Nanobody substitutions against a VRR-NUC domain-containing protein

The target is a VRR-NUC domain-containing protein from the Terrabacteria group, possibly a single domain of it. The site spans a helix, the loops on either side, a strand and a second helix near the C-terminus.

Target sequence: MPKQIDHNQPEIVAALRAAGATVQHLHEVGKGCPDLLVGFRGVNYLLEIKNPNTKGKLTPAEAGWHLMWCGSSMIVNSIDEALAAIGALA

Starting nanobody (VHH) sequence: QVQLVESGGGLVQAGGSLRLSCAASGRTFSNYMIGWFRQAQGKEREFVATIRWRDGSTYYTNSVKGRFTISRDDATNTVYLQMNSLKPEDTAIYYCAAKQTYPDDDYIPGKSRTYWGQGTQVTVSS

The predicted pose of the binder on its target:
Amino acid sequence: MPKQIDHNQPEIVAALRAAGATVQHLHEVGKGCPDLLVGFRGVNYLLEIKNPNTKGKLTPAEAGWHLMWCGSSMIVNSIDEALAAIGALA
Amino acid sequence: QVQLVESGGGLVQAGGSLRLSCAASGRTFSNYMIGWFRQAQGKEREFVATIRWRDGSTYYTNSVKGRFTISRDDATNTVYLQMNSLKPEDTAIYYCAAKQTYPDDDYIPGKSRTYWGQGTQVTVSS
């Protein structure tokens, strides 16, 4: 089964945009690639969005992808975590 | 600085077992994933297994499920890979890897990256 998009993703995307970030969805790339590419204040961020009700369980492909990736990537379960991941909290 | 030191590699016959250790130091690892990759001669480095520290959840590539078990010791910040029923195709350099995957007080936005150990050779003979 392909990975389903978590239900809280639209809320997180809206919050990121409201904070001034640009957001590109990446879920069609596959192979464990994170959900979002986020540009904020000159820096690119990769975010995996997980539902807190499922305790943020990853697929093996996602786990391997994040651990291998030598650039920044974060796994976030909420608006506050997503904002913290890009440094947008005041 | 995160430092990772692998040990436990060696030569073993097919069907045998080895236990790899990865001793991690340099910070608190509660918001990290720590795990193993392997690289056979002439092949790309491939994911083997990882454990997410904050909840203990484990993830395995399909080819090692049922044969390999990843575990941790919180007191020593050490991750173990128990490798049973070894096959010649498991021959590779095994690398420990660690990455912060959850933001915390020590997180610097945009600076999370993977740290790698030096690798330990595992050779499985027939």

Numbering runs sequentially along each chain, not by an antibody scheme. All structures are computed, and every statement about binding is a prediction drawn from them rather than a measurement.

At the start, the binder's CDR2 meets the target loop from Lys55 to Leu58, while CDR1 and the framework cover the helix carrying Leu67 and Met68. CDR3 reaches from that helix across the target's Met74 and Ile75 to Ala85. Each trial alters the working design, meaning the best so far, and is compared with it.

Y59Q is predicted to make the binder bind worse. In CDR2, Tyr59 hydrogen-bonds to the backbone of target Leu58 and rests against Leu58 and Ala63. Glutamine keeps these contacts and adds target Thr59 and Pro60, so the contacts alone do not explain the loss. Tyrosine stays.

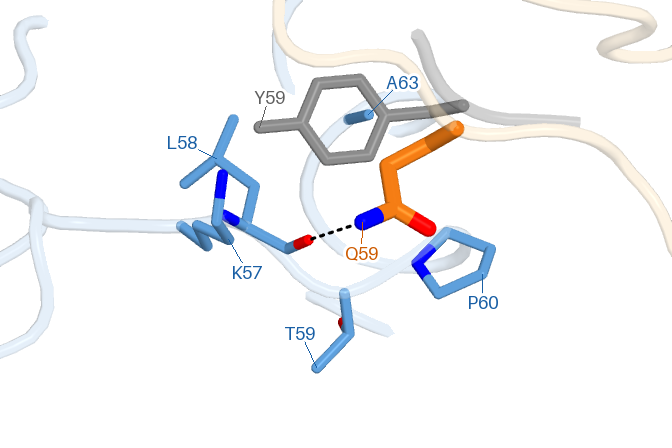
Y59Q, with the old side chain in gray, the new one in orange and target residues including Leu58, Pro60 and Ala63 in blue. The close-ups each come from a single predicted structure, whose polar contacts are dashed; the text follows the consensus of the predictions, so the two can differ.

With S112N, the modeled interaction gains strength. Ser112 in CDR3 only grazes the target from Gly71 to Met74. Asparagine hydrogen-bonds to Ser72 and the Ser73 backbone and lies against Ser72 and Met74, so its longer amide probably spans a gap that serine cannot. S112N enters the working design.

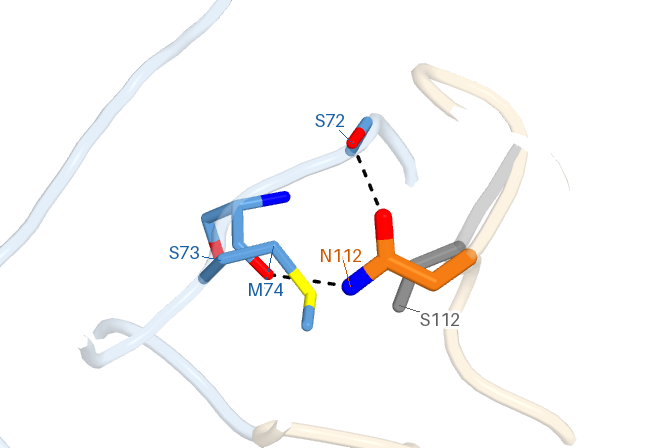
S112N beside target Ser72, Ser73 and Met74.

Y102W leaves predicted affinity about the same. Tyr102 in CDR3 now leans on target Ile75, whereas tryptophan lies against Glu81. The larger ring appears to trade one contact for another, and it is not kept.

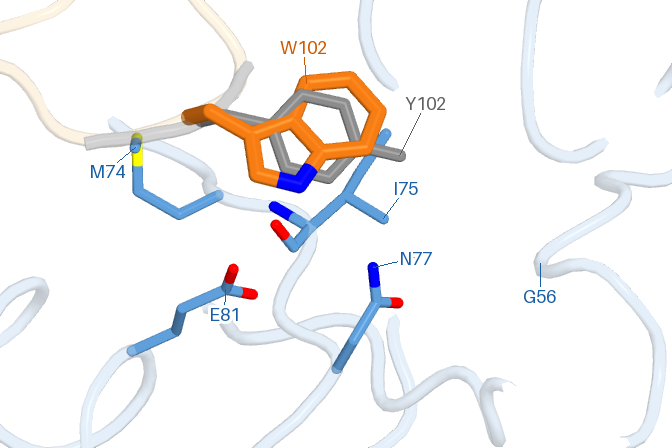
Y102W near target Ile75, Asn77 and Glu81.

K111Y renders the modeled binder no more or less sticky. Lysine and tyrosine alike only brush target Ser72 from this CDR3 position, which suggests that neither the charge nor the ring has much to engage. Lys111 remains.

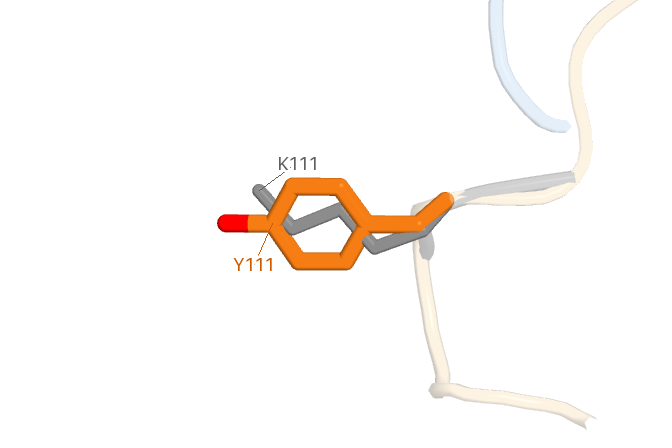
K111Y, with no target residue close enough to draw.

The Y107L variant looks like neither a better nor a worse binder in the prediction. Tyr107 in CDR3 touches target Met74 and Ala85 and hydrogen-bonds to the Ala85 backbone. Leucine keeps only Met74, while binder Arg45 gains contact with target Met68 and binder Pro103 with target Glu81. These gains may compensate, or covering Met74 may be the main job here. Tyr107 stays.

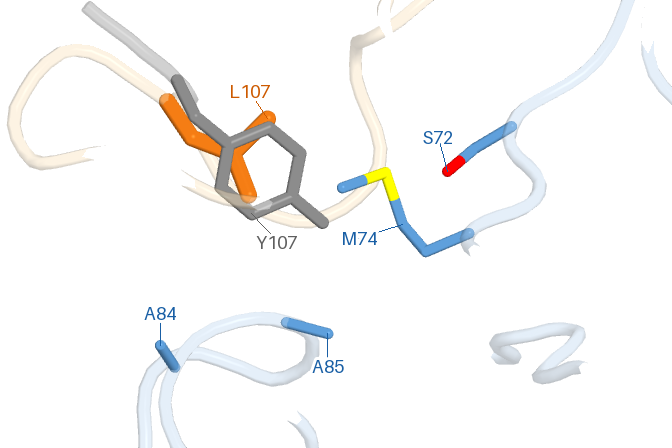
Y107L beside target Met74, Ala84 and Ala85.

T114S is expected to leave complex formation largely unaffected. Thr114 in CDR3 hydrogen-bonds to the backbone of target Leu67 and Trp69 and also presses against Leu67. Serine keeps the bonds without the packing, suggesting that threonine's methyl group is dispensable. The working design keeps threonine.

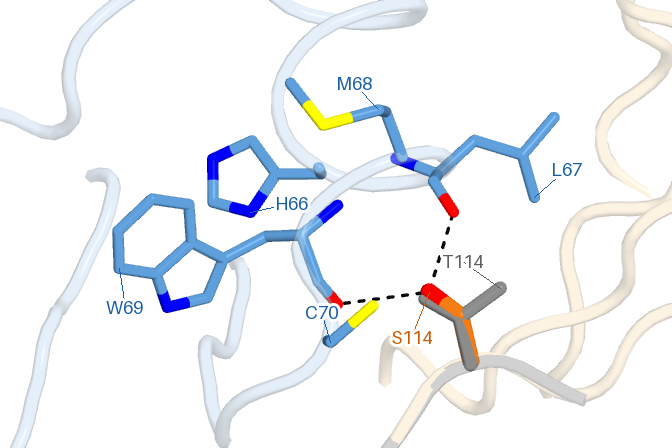
T114S beside target Leu67, Met68 and Trp69.

Y102N makes little difference to predicted binding. The ring's contact with target Ile75 gives way to a hydrogen bond to that residue's backbone. With tryptophan also tolerated, position 102 seems to accept quite different chemistries. Tyrosine is retained.

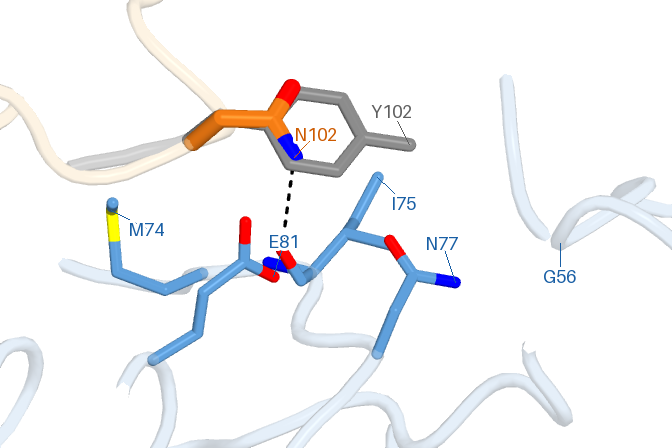
Y102N near target Met74, Ile75 and Asn77.

With T114I, the computed interaction loses strength. Isoleucine still touches target Leu67 but has no hydroxyl for the Leu67 and Trp69 backbone, and binder Trp116 loses contact with target Met68. Set beside the tolerated serine, this points to the hydroxyl as the useful part of Thr114. The substitution is dropped.

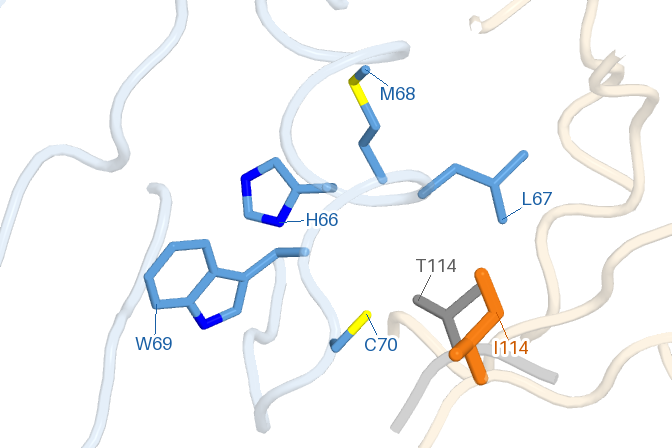
T114I beside target Leu67, Met68 and Trp69.

Q100V registers as about neutral for predicted affinity. Either side chain at this CDR3 position only skims target Ser73 and Met74. The neighboring binder Lys99 loses its packing against target Leu67, apparently at little cost. Gln100 stays.

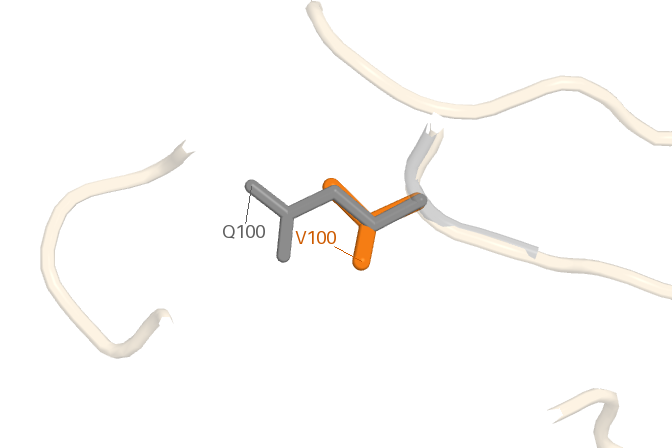
Q100V, with no target residue near enough to show.

N112D renders the modeled binder far less sticky. Aspartate preserves asparagine's contacts with target Ser72, Ser73 and Met74, but binder Lys99 loses its hydrogen bonds to the target's His66 backbone and Ser73, and merely rests against them. The new negative charge may draw the lysine away from its partners, and may itself be costly to bury. Asn112 is kept.

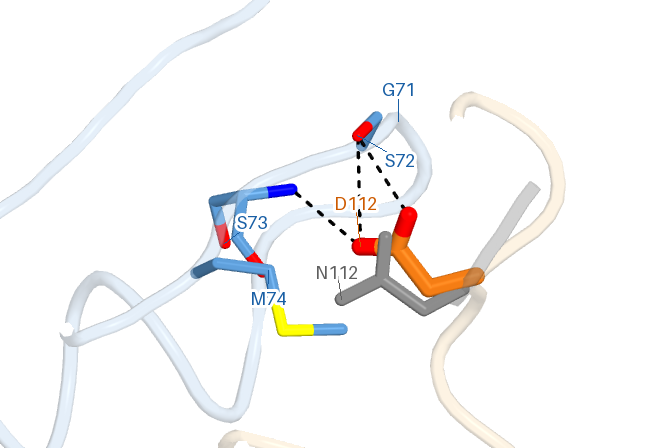
N112D beside target Gly71, Ser72, Ser73 and Met74.

The P109N variant looks like a worse binder in the prediction. Pro109 in CDR3 nestles against target Tyr45, Ile86 and Gly87. Asparagine keeps only Tyr45 of these and adds a hydrogen bond to Ser72, while binder Tyr107 loses its hold on target Ala85. The polar bond seems a poor exchange for proline's fit, so proline stays.

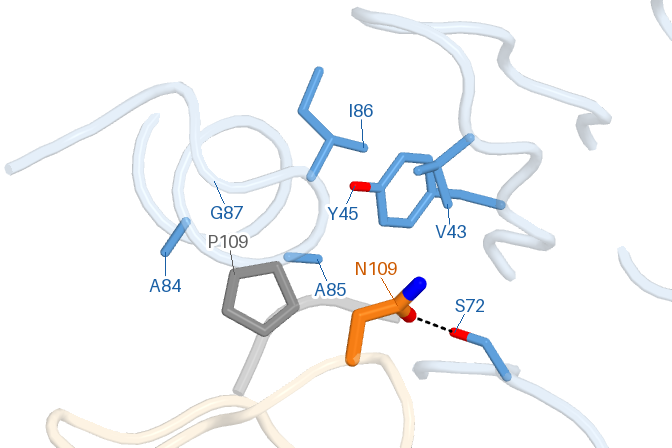
P109N among target Tyr45, Ser72, Ile86 and Gly87.

K99L is expected to strongly disfavor complex formation. Lys99 in CDR3 hydrogen-bonds to target Ser73 and to the backbone of His66, Trp69 and Gly71, where the helix turns into a loop. Exposed carbonyls in such a turn suit an ammonium group. Leucine touches His66 and Leu67 but cannot make these bonds. The backbone pairing of binder Thr101 with target Ile75 also goes, suggesting that lysine helps position CDR3. Lys99 remains.

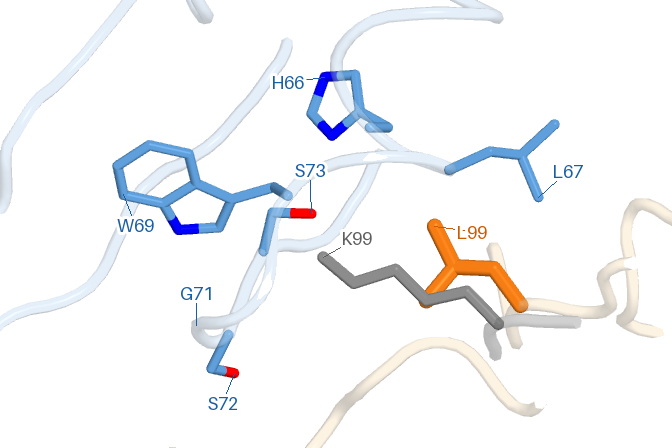
K99L among target His66, Leu67, Trp69, Gly71 and Ser73.

Y59E and P109E together are predicted to weaken binding. Glu59 forms a salt bridge with target Lys57 and touches Leu58, Thr59 and Pro60, but leaves Ala63. Glu109 keeps proline's partners, though it puts a charge against a largely nonpolar patch. Binder Ala97 and Lys99 also lose contact with target Leu67. The loss cannot be assigned to either substitution, and neither is kept.

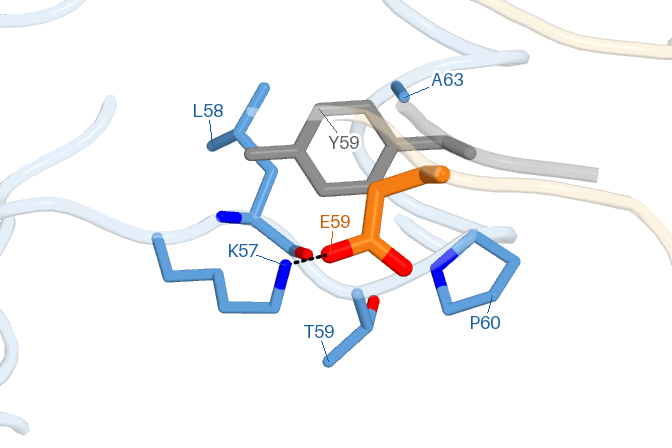
Y59E beside target Lys57, Leu58, Pro60 and Ala63.

With P103V, the modeled interaction gains strength over the working design. Pro103 in CDR3 touches target Met74 and Ala84, and valine extends this to Glu81 and Ala85. Its branched nonpolar side chain plausibly fills more of the space between the strand and the C-terminal helix. Binder Thr114 stops packing against target Leu67, a loss already tolerated in T114S. P103V is carried forward.

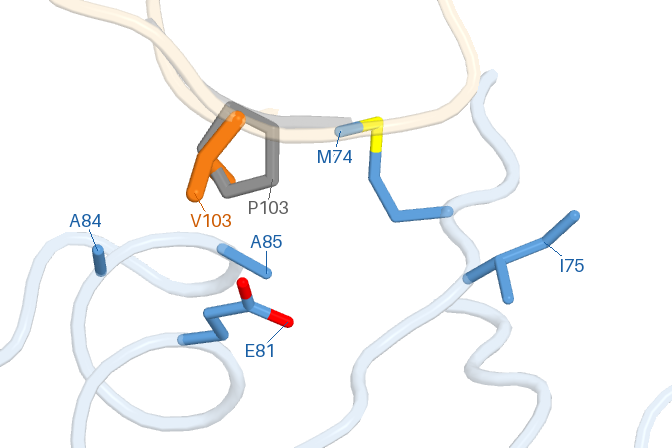
P103V among target Met74, Glu81, Ala84 and Ala85.

Q100F brings a predicted loss of affinity. Like glutamine, phenylalanine scarcely reaches target Ser73 and Met74, but binder Val103 loses contact with target Glu81. Since valine at 100 was neutral in an earlier working design, the bulky ring may disturb the loop indirectly. Gln100 stays.

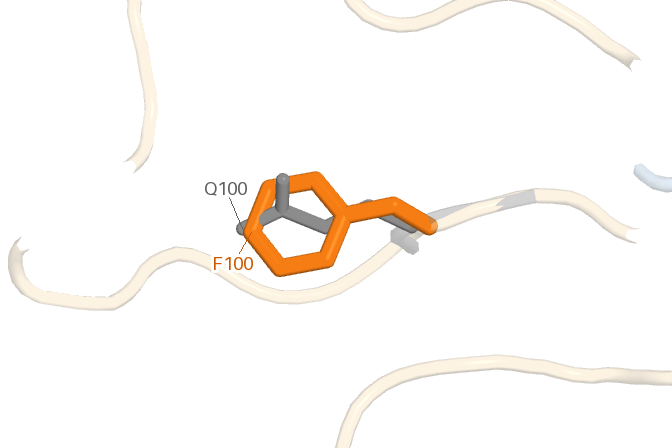
Q100F, with no target residue within drawing range.

K99D renders the binder far less sticky in the model. Aspartate touches target Leu67 but loses lysine's hydrogen bonds to His66, Trp69, Gly71 and Ser73. It is shorter, negative and unable to donate to carbonyls. As with leucine, the missing network is the likeliest cause, and lysine is retained.

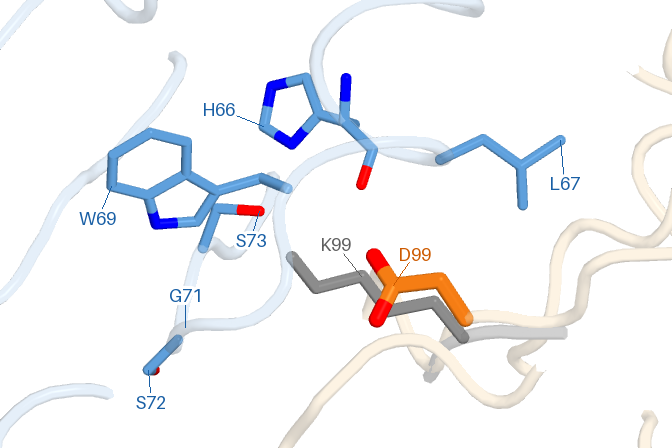
K99D among target His66, Leu67, Trp69, Gly71 and Ser73.

The variant with T101V and D105P, both in CDR3, looks like a better binder in the prediction. Valine keeps threonine's backbone hydrogen bond and packing with target Ile75, while position 105 has no lasting target contact before or after. Valine may better suit the nonpolar Ile75, or proline may stiffen the loop, but the contacts do not explain the gain and neither substitution is tested alone. Both are carried forward.

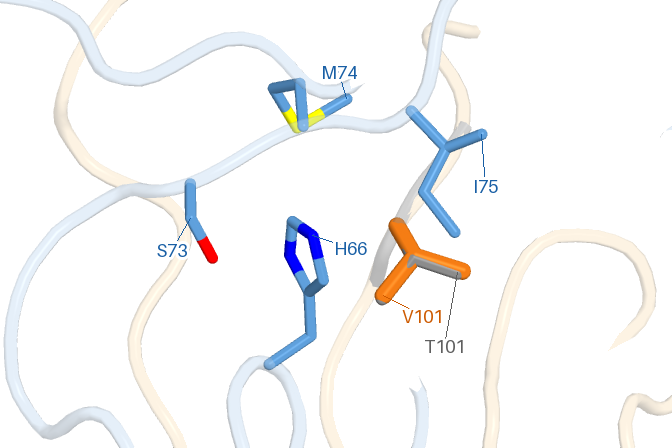
T101V beside target Ser73, Met74 and Ile75.

P109F is expected to disfavor complex formation. Phenylalanine keeps target Gly87 but loses Tyr45 and Ile86, and binder Val103 slips from target Glu81. Since a polar amide and a large nonpolar ring both fare worse, proline's compact shape or backbone constraint probably matters here. Pro109 stays.

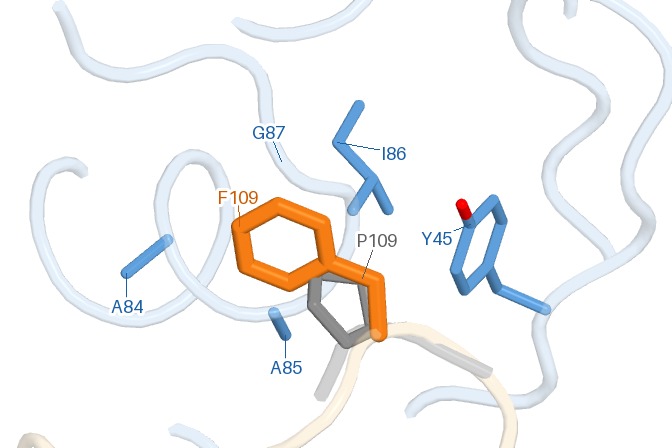
P109F near target Tyr45, Ile86 and Gly87.

The best design overall carries S112N, P103V, T101V and D105P. It is predicted to bind far better than the starting nanobody, and its interface is modeled with confidence.

Final sequence: QVQLVESGGGLVQAGGSLRLSCAASGRTFSNYMIGWFRQAQGKEREFVATIRWRDGSTYYTNSVKGRFTISRDDATNTVYLQMNSLKPEDTAIYYCAAKQVYVDPDYIPGKNRTYWGQGTQVTVSS

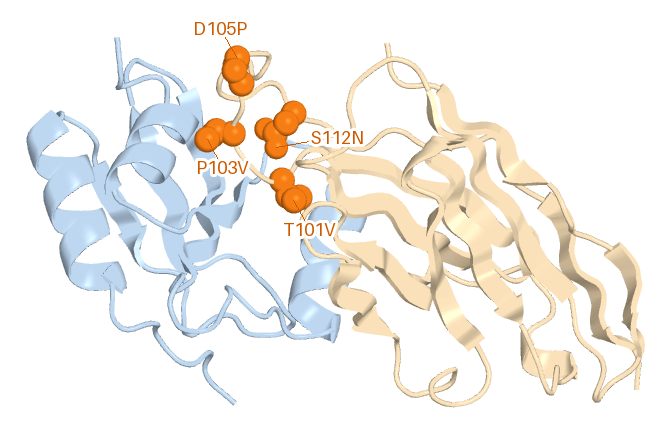
The whole final complex, with the target in pale blue, the binder in pale orange and the side chains that differ from the start as orange spheres.

Against this target, the predictions favor a CDR3 that supplies hydrogen bonds, many of them to backbone, along the target stretch from His66 to Ser73. On the binder, that means lysine at 99, a neutral amide at 112 and a small hydroxyl side chain at 114. They also favor compact nonpolar residues around this polar center: Val103 against target Met74 and the C-terminal helix, and Pro109 against target Tyr45 and Ile86. Binder Val101, paired with target Ile75, is supported only together with binder Pro105. Tyrosine is preferred to glutamine at binder position 59. The framework's Phe37, Phe47 and Trp116 cover the target's Gly64, Leu67 and Met68, though their contribution is untested.

Binder positions 102, 107 and 111 tolerate the replacements tried without gaining from them. The predictions weigh most heavily against replacing Lys99 or putting aspartate at 112, and also against removing the hydroxyl at 114, replacing Pro109 or placing a bulky ring at 100.